Fitting a nanobody to a strand edge of an SsgA family protein

An exposed strand edge poses an awkward chemical problem. Its backbone offers hydrogen bonds only to a partner that lines up with it, and that partner must also accommodate whatever side chains lie nearby. On this target, an SsgA family sporulation and cell division regulator from Streptomyces, those include greasy groups that favor burial and acidic groups that are costly to take out of water.

The target sequence: MTVHVETVLNVPLDDGRLMPTRMGIAAELTPTPGLVVFPKLIDLFDYDDTIWHVTHVATGRMLPIDFPTDAHASAYAAAVGDLADWTSPTPTIDVPALIARADVHDGTVHQRVLDALTRKEN

The starting binder, a nanobody of 116 residues: QVQLVESGGGLVQPRGSLRLSCAASGFTISDFTMSWYRQAPGKEREMVSTIEADGNEINYSDSVKGRFTISRDNAKNTVYLHMNSLKPEDTAVYYCNAKRKKLSPWGQGTQVTVSS

Residues are numbered sequentially along each chain, not by an antibody scheme. All structures and effects on binding described here were computed, and none was measured.

In the starting model, the binder's third variable loop, CDR3, ran along a target strand. Binder Lys102, Ser104 and the adjoining framework residue Trp106 made backbone hydrogen bonds with target Ala26, Gly24 and Arg22, respectively, while CDR1 leaned against target Phe45. A script chose the substitutions, making each variant from the running best, the design most favored up to that point.

The first variant combined S104V and P105V in CDR3. Binder Ser104 had hydrogen bonded to the backbone of target Gly24, and Pro105 had rested against target Met23 and Phe45. The variant was predicted to be a weaker binder than the starting design and was set aside. It could not be placed reliably on the target. Valine lacks both serine's hydroxyl and proline's constraining ring, and either loss may have mattered.

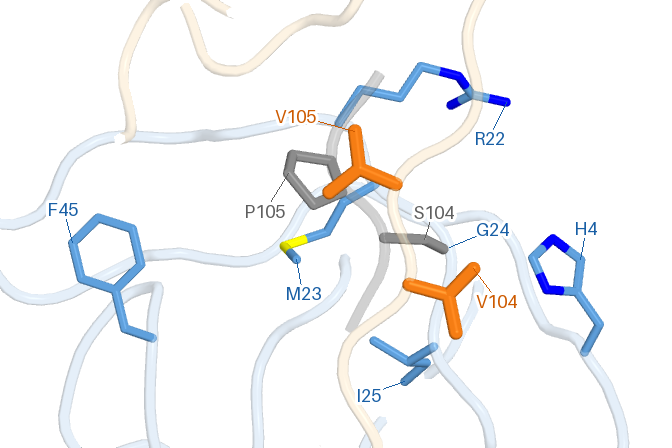
S104V and P105V near target Met23, Gly24 and Phe45, with old side chains in gray, new ones in orange and target residues in blue. These views use one predicted model apiece and draw its polar contacts as dashes; the text counts only contacts that most of the models share.

Next came G55D in CDR2 and K102R in CDR3. Binder Gly55 had no consistent contact, while Lys102 lay against target Ala26, Phe38, Pro39 and Tyr47. The pair rendered the binder more potent in the prediction and became the running best. Arg102 kept the lysine's contacts, reached target Trp52, and added a salt bridge to target Glu28 and a further hydrogen bond to the Ala26 backbone. Its flat, charged guanidinium group suits such aromatic and acidic surroundings. With Asp55 making no steady contact, arginine is the likelier contributor, although neither substitution was tried alone.

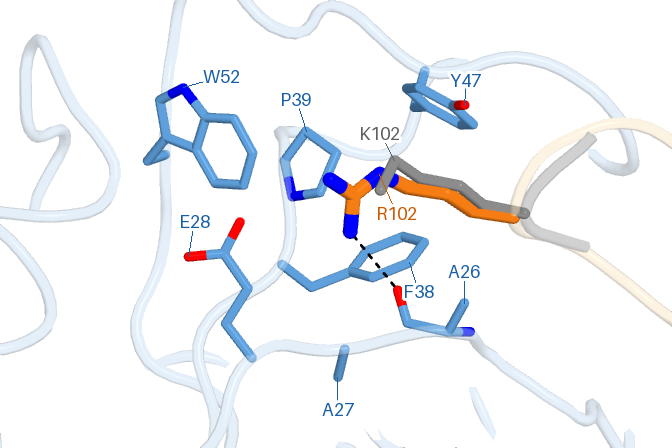
K102R among target Ala26, Glu28, Phe38, Tyr47 and Trp52.

A98P changed a binder alanine at the base of CDR3 that had no regular contact with the target. Relative to the running best, predicted binding deteriorated sharply, and no dependable bound structure emerged. Lost contacts cannot explain this, but proline removes a backbone hydrogen bond donor and may have distorted the start of the loop.

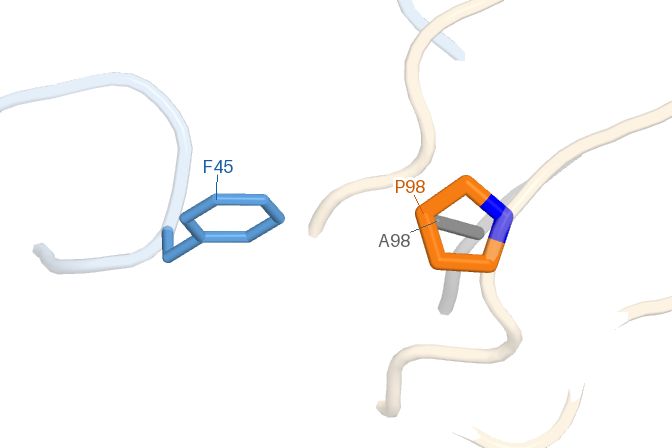
A98P beside target Phe45.

R102Q, L103M and P105T then altered CDR3 together. Binder Arg102 had bridged to target Glu28, and Pro105 had touched target Met23, Leu44 and Phe45. Between them, Leu103 had nestled among target Met23, Phe38, Leu41, Phe45, Asp46 and Tyr47. This variant was modelled as a far weaker binder, with no trustworthy placement. The missing charge, the more flexible methionine and the lost proline ring are all plausible causes.

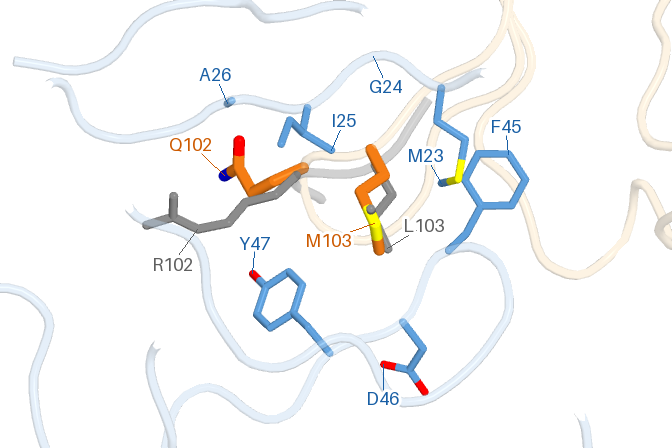
L103M and R102Q near target Met23, Ala26, Phe45 and Tyr47.

D31I replaced a CDR1 aspartate that did not consistently touch the target. It left the binder about as potent as before in the prediction and was not kept. Ile31 found no steady partner either, although binder Val2 gained contact with target Phe45. In this setting, the charge at position 31 seemed to matter little.

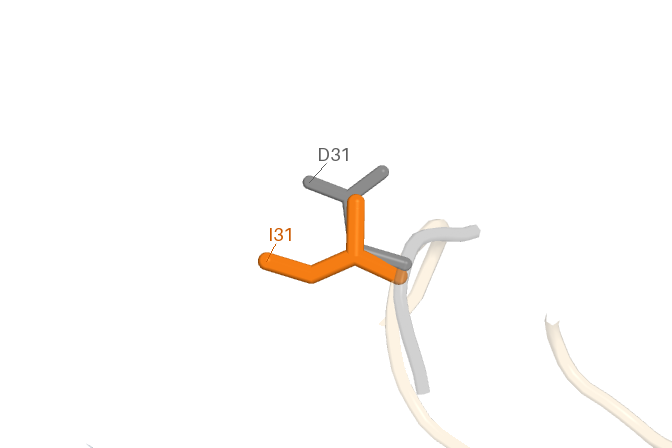
D31I, with no target residue near enough to be drawn.

L103K put lysine in place of the binder leucine surrounded by target Met23, Phe38, Leu41 and their neighbors. Computed binding deteriorated greatly against the running best, and the bound arrangement became uncertain. Because this substitution came alone, it points directly to position 103. Burying a charge in a mostly hydrophobic pocket probably cost more than nearby target Asp46 could repay.

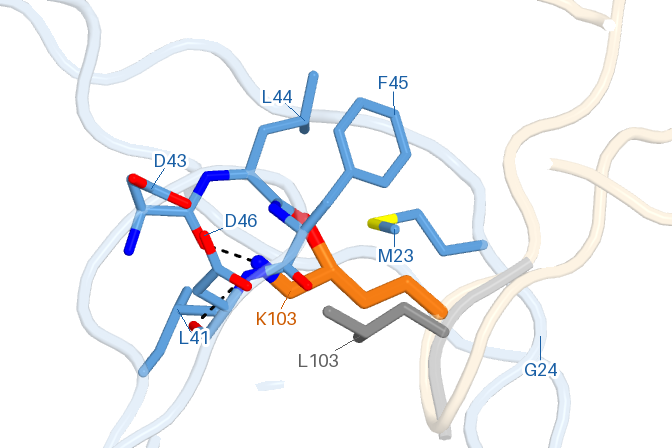
L103K among target Met23, Leu41, Phe45 and Asp46.

I58T exchanged a CDR2 isoleucine, which had no lasting target contact, for a smaller and more polar residue. The variant was predicted to be about as effective as the running best, which stayed in place. Thr58 also remained out of contact, presumably explaining the indifference.

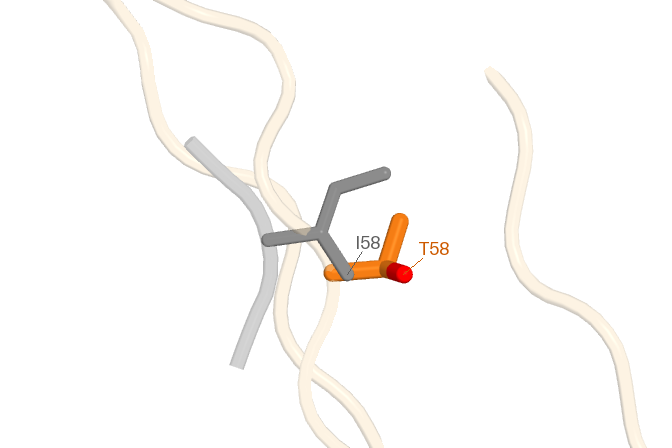
I58T, with no target residue within drawing distance.

Another variant joined F27S in CDR1 to S104T and P105Y in CDR3. Binder Phe27 and Pro105 had both touched target Phe45, while Ser104 had bonded to target Gly24. These substitutions rendered the binder much less potent in the model, and its position could not be established. Removing an aromatic contact and adding bulk along the paired strand could each have contributed.

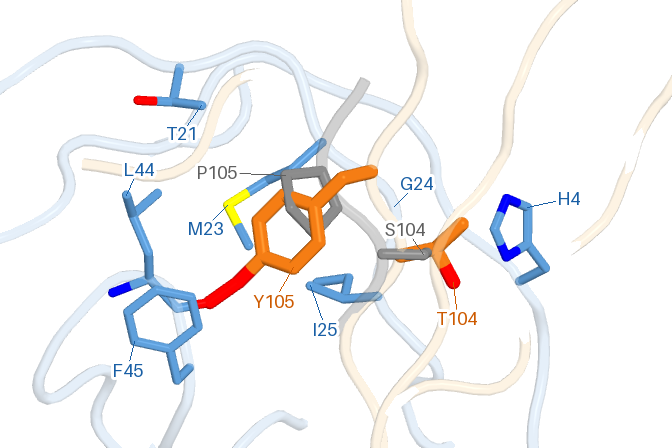
P105Y and S104T near target Met23, Gly24, Leu44 and Phe45.

R102Y placed tyrosine where the binder's arginine had met target Glu28 and the rings of Phe38, Tyr47 and Trp52. Predicted binding fell far below that of the running best, leaving no reliable contacts to inspect. Aromatic neighbors were apparently not enough to welcome another ring. Tyrosine cannot supply the salt bridge, and it may be too rigid to follow the path taken by lysine or arginine.

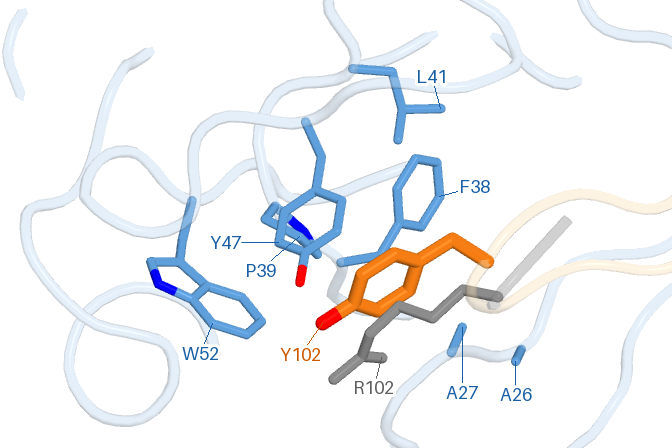
R102Y among target Phe38, Pro39, Tyr47 and Trp52.

R100G and L103I came together in CDR3. In the running best, binder Arg100 formed a salt bridge with target Asp46, and Leu103 filled the hydrophobic pocket. The variant was expected to be a much weaker binder and had no convincing bound structure. Glycine removes the charge and loosens the backbone, while isoleucine branches closer to the backbone than leucine. Either might have spoiled the fit.

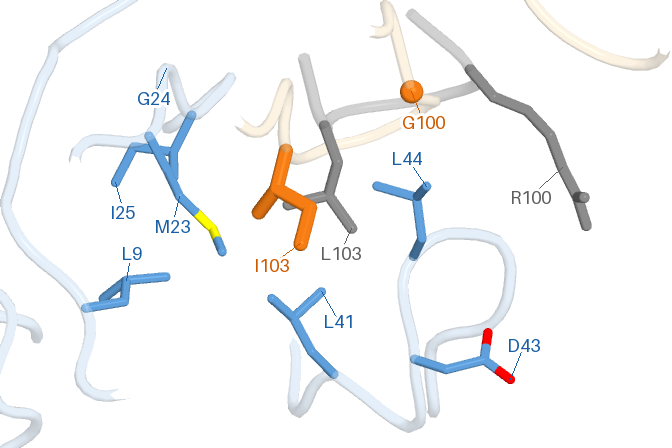
L103I and R100G near target Met23, Ile25, Leu41 and Leu44.

K101F and L103H introduced rings into the same loop. Binder Lys101 had paired with target Asp46 and lain along target Tyr47, both of which the binder's Leu103 also touched. The changes made the binder far less potent by prediction, with its placement unresolved. A polar histidine may suit the pocket poorly, but its effect cannot be separated from the loss of the lysine.

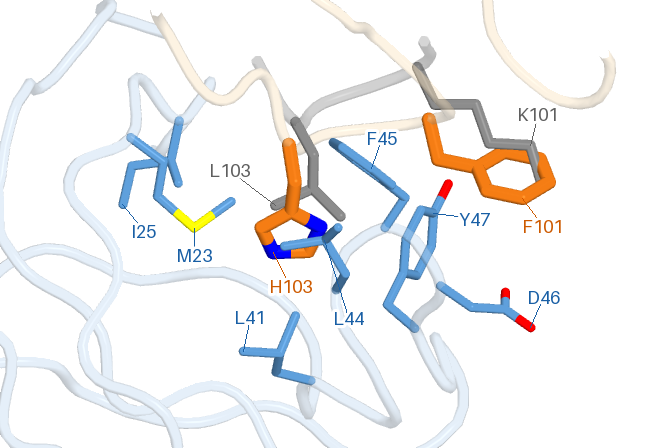
L103H and K101F near target Met23, Leu41, Asp46 and Tyr47.

R100K and S104I replaced the binder residues that bonded to target Asp46 and Gly24, respectively. Relative to the running best, modelled binding deteriorated severely, and no credible complex formed. Since lysine preserves the positive charge, suspicion leans toward the bulky isoleucine and its missing hydroxyl, though this pair cannot settle the matter.

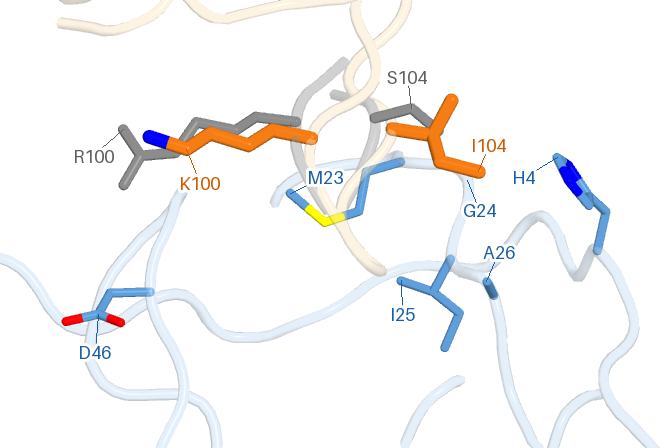
S104I and R100K near target Gly24, Ile25 and Asp46.

R102F, S104H and P105I followed. The original binder residues had spanned the site, with arginine at target Glu28, serine at target Gly24 and proline at target Met23, Leu44 and Phe45. This variant was predicted to be a far weaker binder, and its contacts were too uncertain to read. Losing the salt bridge while enlarging two compact residues may have prevented the strands from pairing.

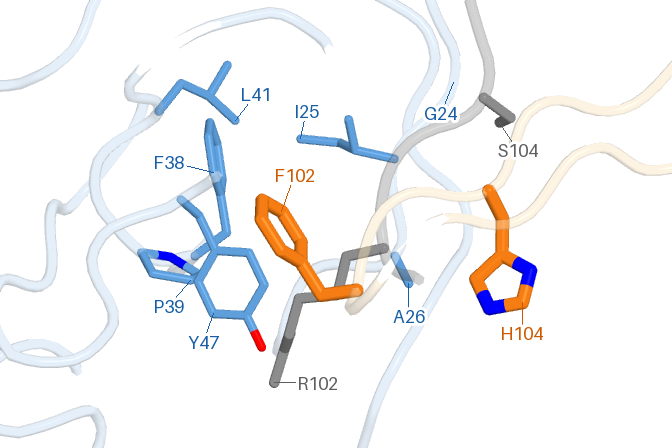
R102F and S104H near target Gly24, Ala26, Phe38 and Tyr47.

F27V and L103V shortened two hydrophobic binder side chains, one against target Phe45 and the other in the pocket lined by target Met23, Phe38 and Leu41. Together they rendered the binder much less potent in the computation, without a well-defined bound position. Valine may be too short to fill the leucine's pocket, although the CDR1 change could also have played a part.

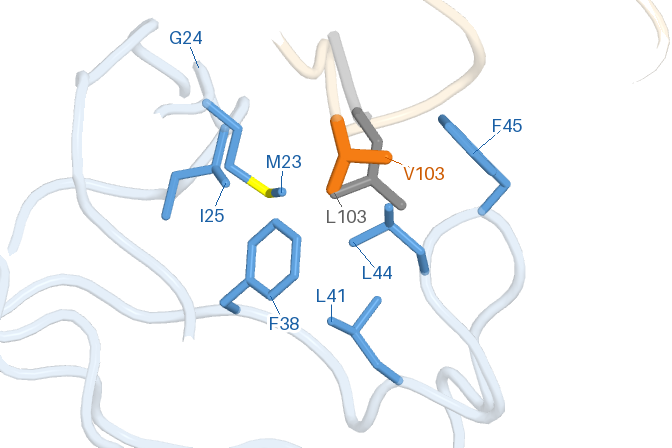
L103V among target Met23, Phe38, Leu41 and Phe45.

I29K introduced a positive charge into CDR1, replacing an isoleucine with no steady target partner. Predicted binding improved greatly, and this became the running best. Lys29 itself made no consistent contact. Elsewhere, binder Gln1 gained a backbone hydrogen bond to target Asp14, and binder Val2 settled against target Asp43 and Phe45. Salt bridges from binder Arg45 to target Glu6 and from binder Lys101 to target Asp46 disappeared. These contacts do not readily explain so large a gain, which might reflect a shifted loop or a general attraction to the acidic surface.

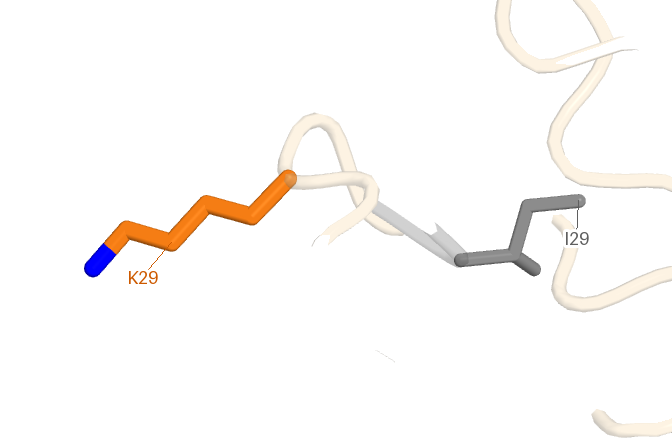
I29K, with the old binder laid onto the new pose and no target residue close enough to be drawn.

F27V, D31I and F32H then reshaped CDR1. Binder Phe27 and Phe32 had both touched target Phe45, while the binder's Asp31 had no regular partner. The variant was predicted to be a stronger binder and was carried forward. Val27 and Ile31 now both met target Phe45, His32 made no steady contact, and binder Lys29 and Arg100 formed salt bridges with target Asp46. The loop may have resettled so that its hydrophobic and charged groups could engage together. No single substitution earns the credit, but Ile31 had found no partner when tried earlier, suggesting that its role depended on its neighbors.

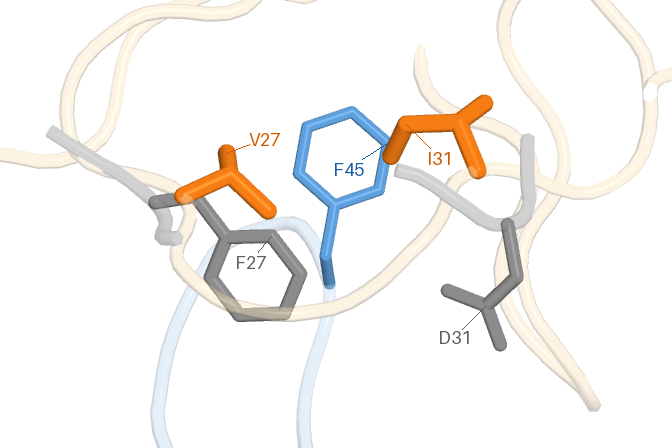
F27V and D31I beside target Phe45.

V27F and P105T restored the CDR1 phenylalanine and replaced the CDR3 proline. Binder Val27 had touched target Phe45, and Pro105 had lain against target Met23, Leu44 and Phe45. The pair rendered the binder far less potent in the prediction. Phe27 still reached target Phe45, but Thr105 retained only target Leu44, adding a hydrogen bond to its backbone. Binder Ser104 now pressed against target Gly24 but lost a hydrogen bond to it, and binder Trp106 lost its backbone bond to target Arg22 and its contact with Met23. This fraying suggests that proline had helped hold the strand in line, though it was not changed alone.

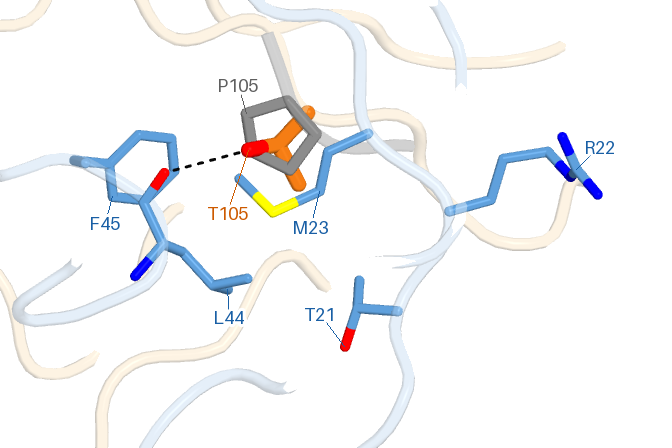
P105T near target Arg22, Met23, Leu44 and Phe45.

K101M removed the charge from a CDR3 lysine that by now touched only target Tyr47. Relative to the running best, predicted binding persisted essentially unchanged, and lysine was retained. Met101 lay against the same tyrosine, so a long, flexible side chain seemed sufficient there.

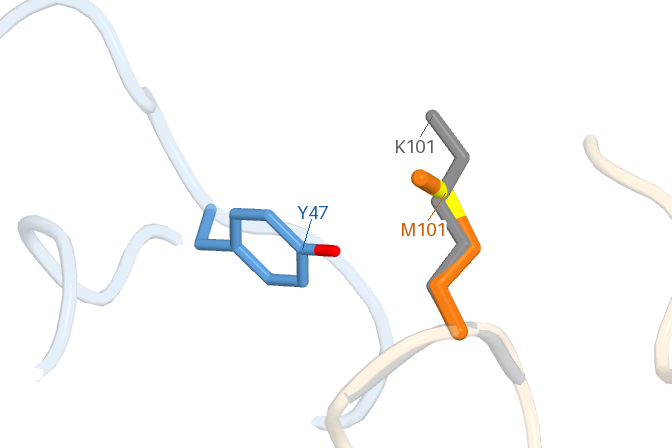
K101M beside target Tyr47.

The best design overall carried F27V, I29K, D31I, F32H, G55D and K102R. It was predicted to bind far better than the starting nanobody, and its interface was modelled with confidence.

Its sequence: QVQLVESGGGLVQPRGSLRLSCAASGVTKSIHTMSWYRQAPGKEREMVSTIEADDNEINYSDSVKGRFTISRDNAKNTVYLHMNSLKPEDTAVYYCNAKRKRLSPWGQGTQVTVSS

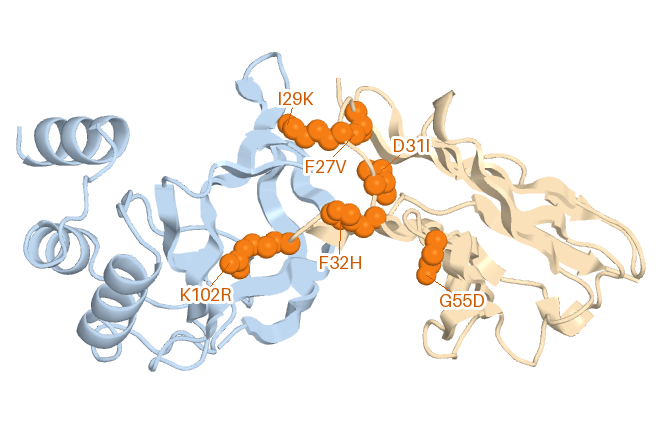
The whole final complex, with the target in pale blue, the binder in pale orange and side chains that differ from the start as orange spheres.

For this target, the predictions favor a binder whose positions 102, 104 and 106 pair backbone to backbone with target Ala26, Gly24 and Arg22. Along that stretch they favor arginine at 102 to reach target Glu28 past the aromatic rings, leucine at 103 for the hydrophobic pocket, and compact serine and proline at 104 and 105. The case for those last two rests on combined substitutions, and the binder's Trp106 was never varied.

Around that core, the favored design gathers aliphatic side chains at binder positions 2, 27 and 31 against target Phe45, and offers positive charges at 29 and 100 to target Asp46. Binder position 58 tolerated threonine, and 101 tolerated methionine. The clearest things to avoid are proline at 98, tyrosine at 102 and lysine at 103, each of which sharply weakened predicted binding on its own. More broadly, every variant that replaced binder Leu103, Ser104 or Pro105 was predicted to bind worse, even when the replacement looked chemically conservative.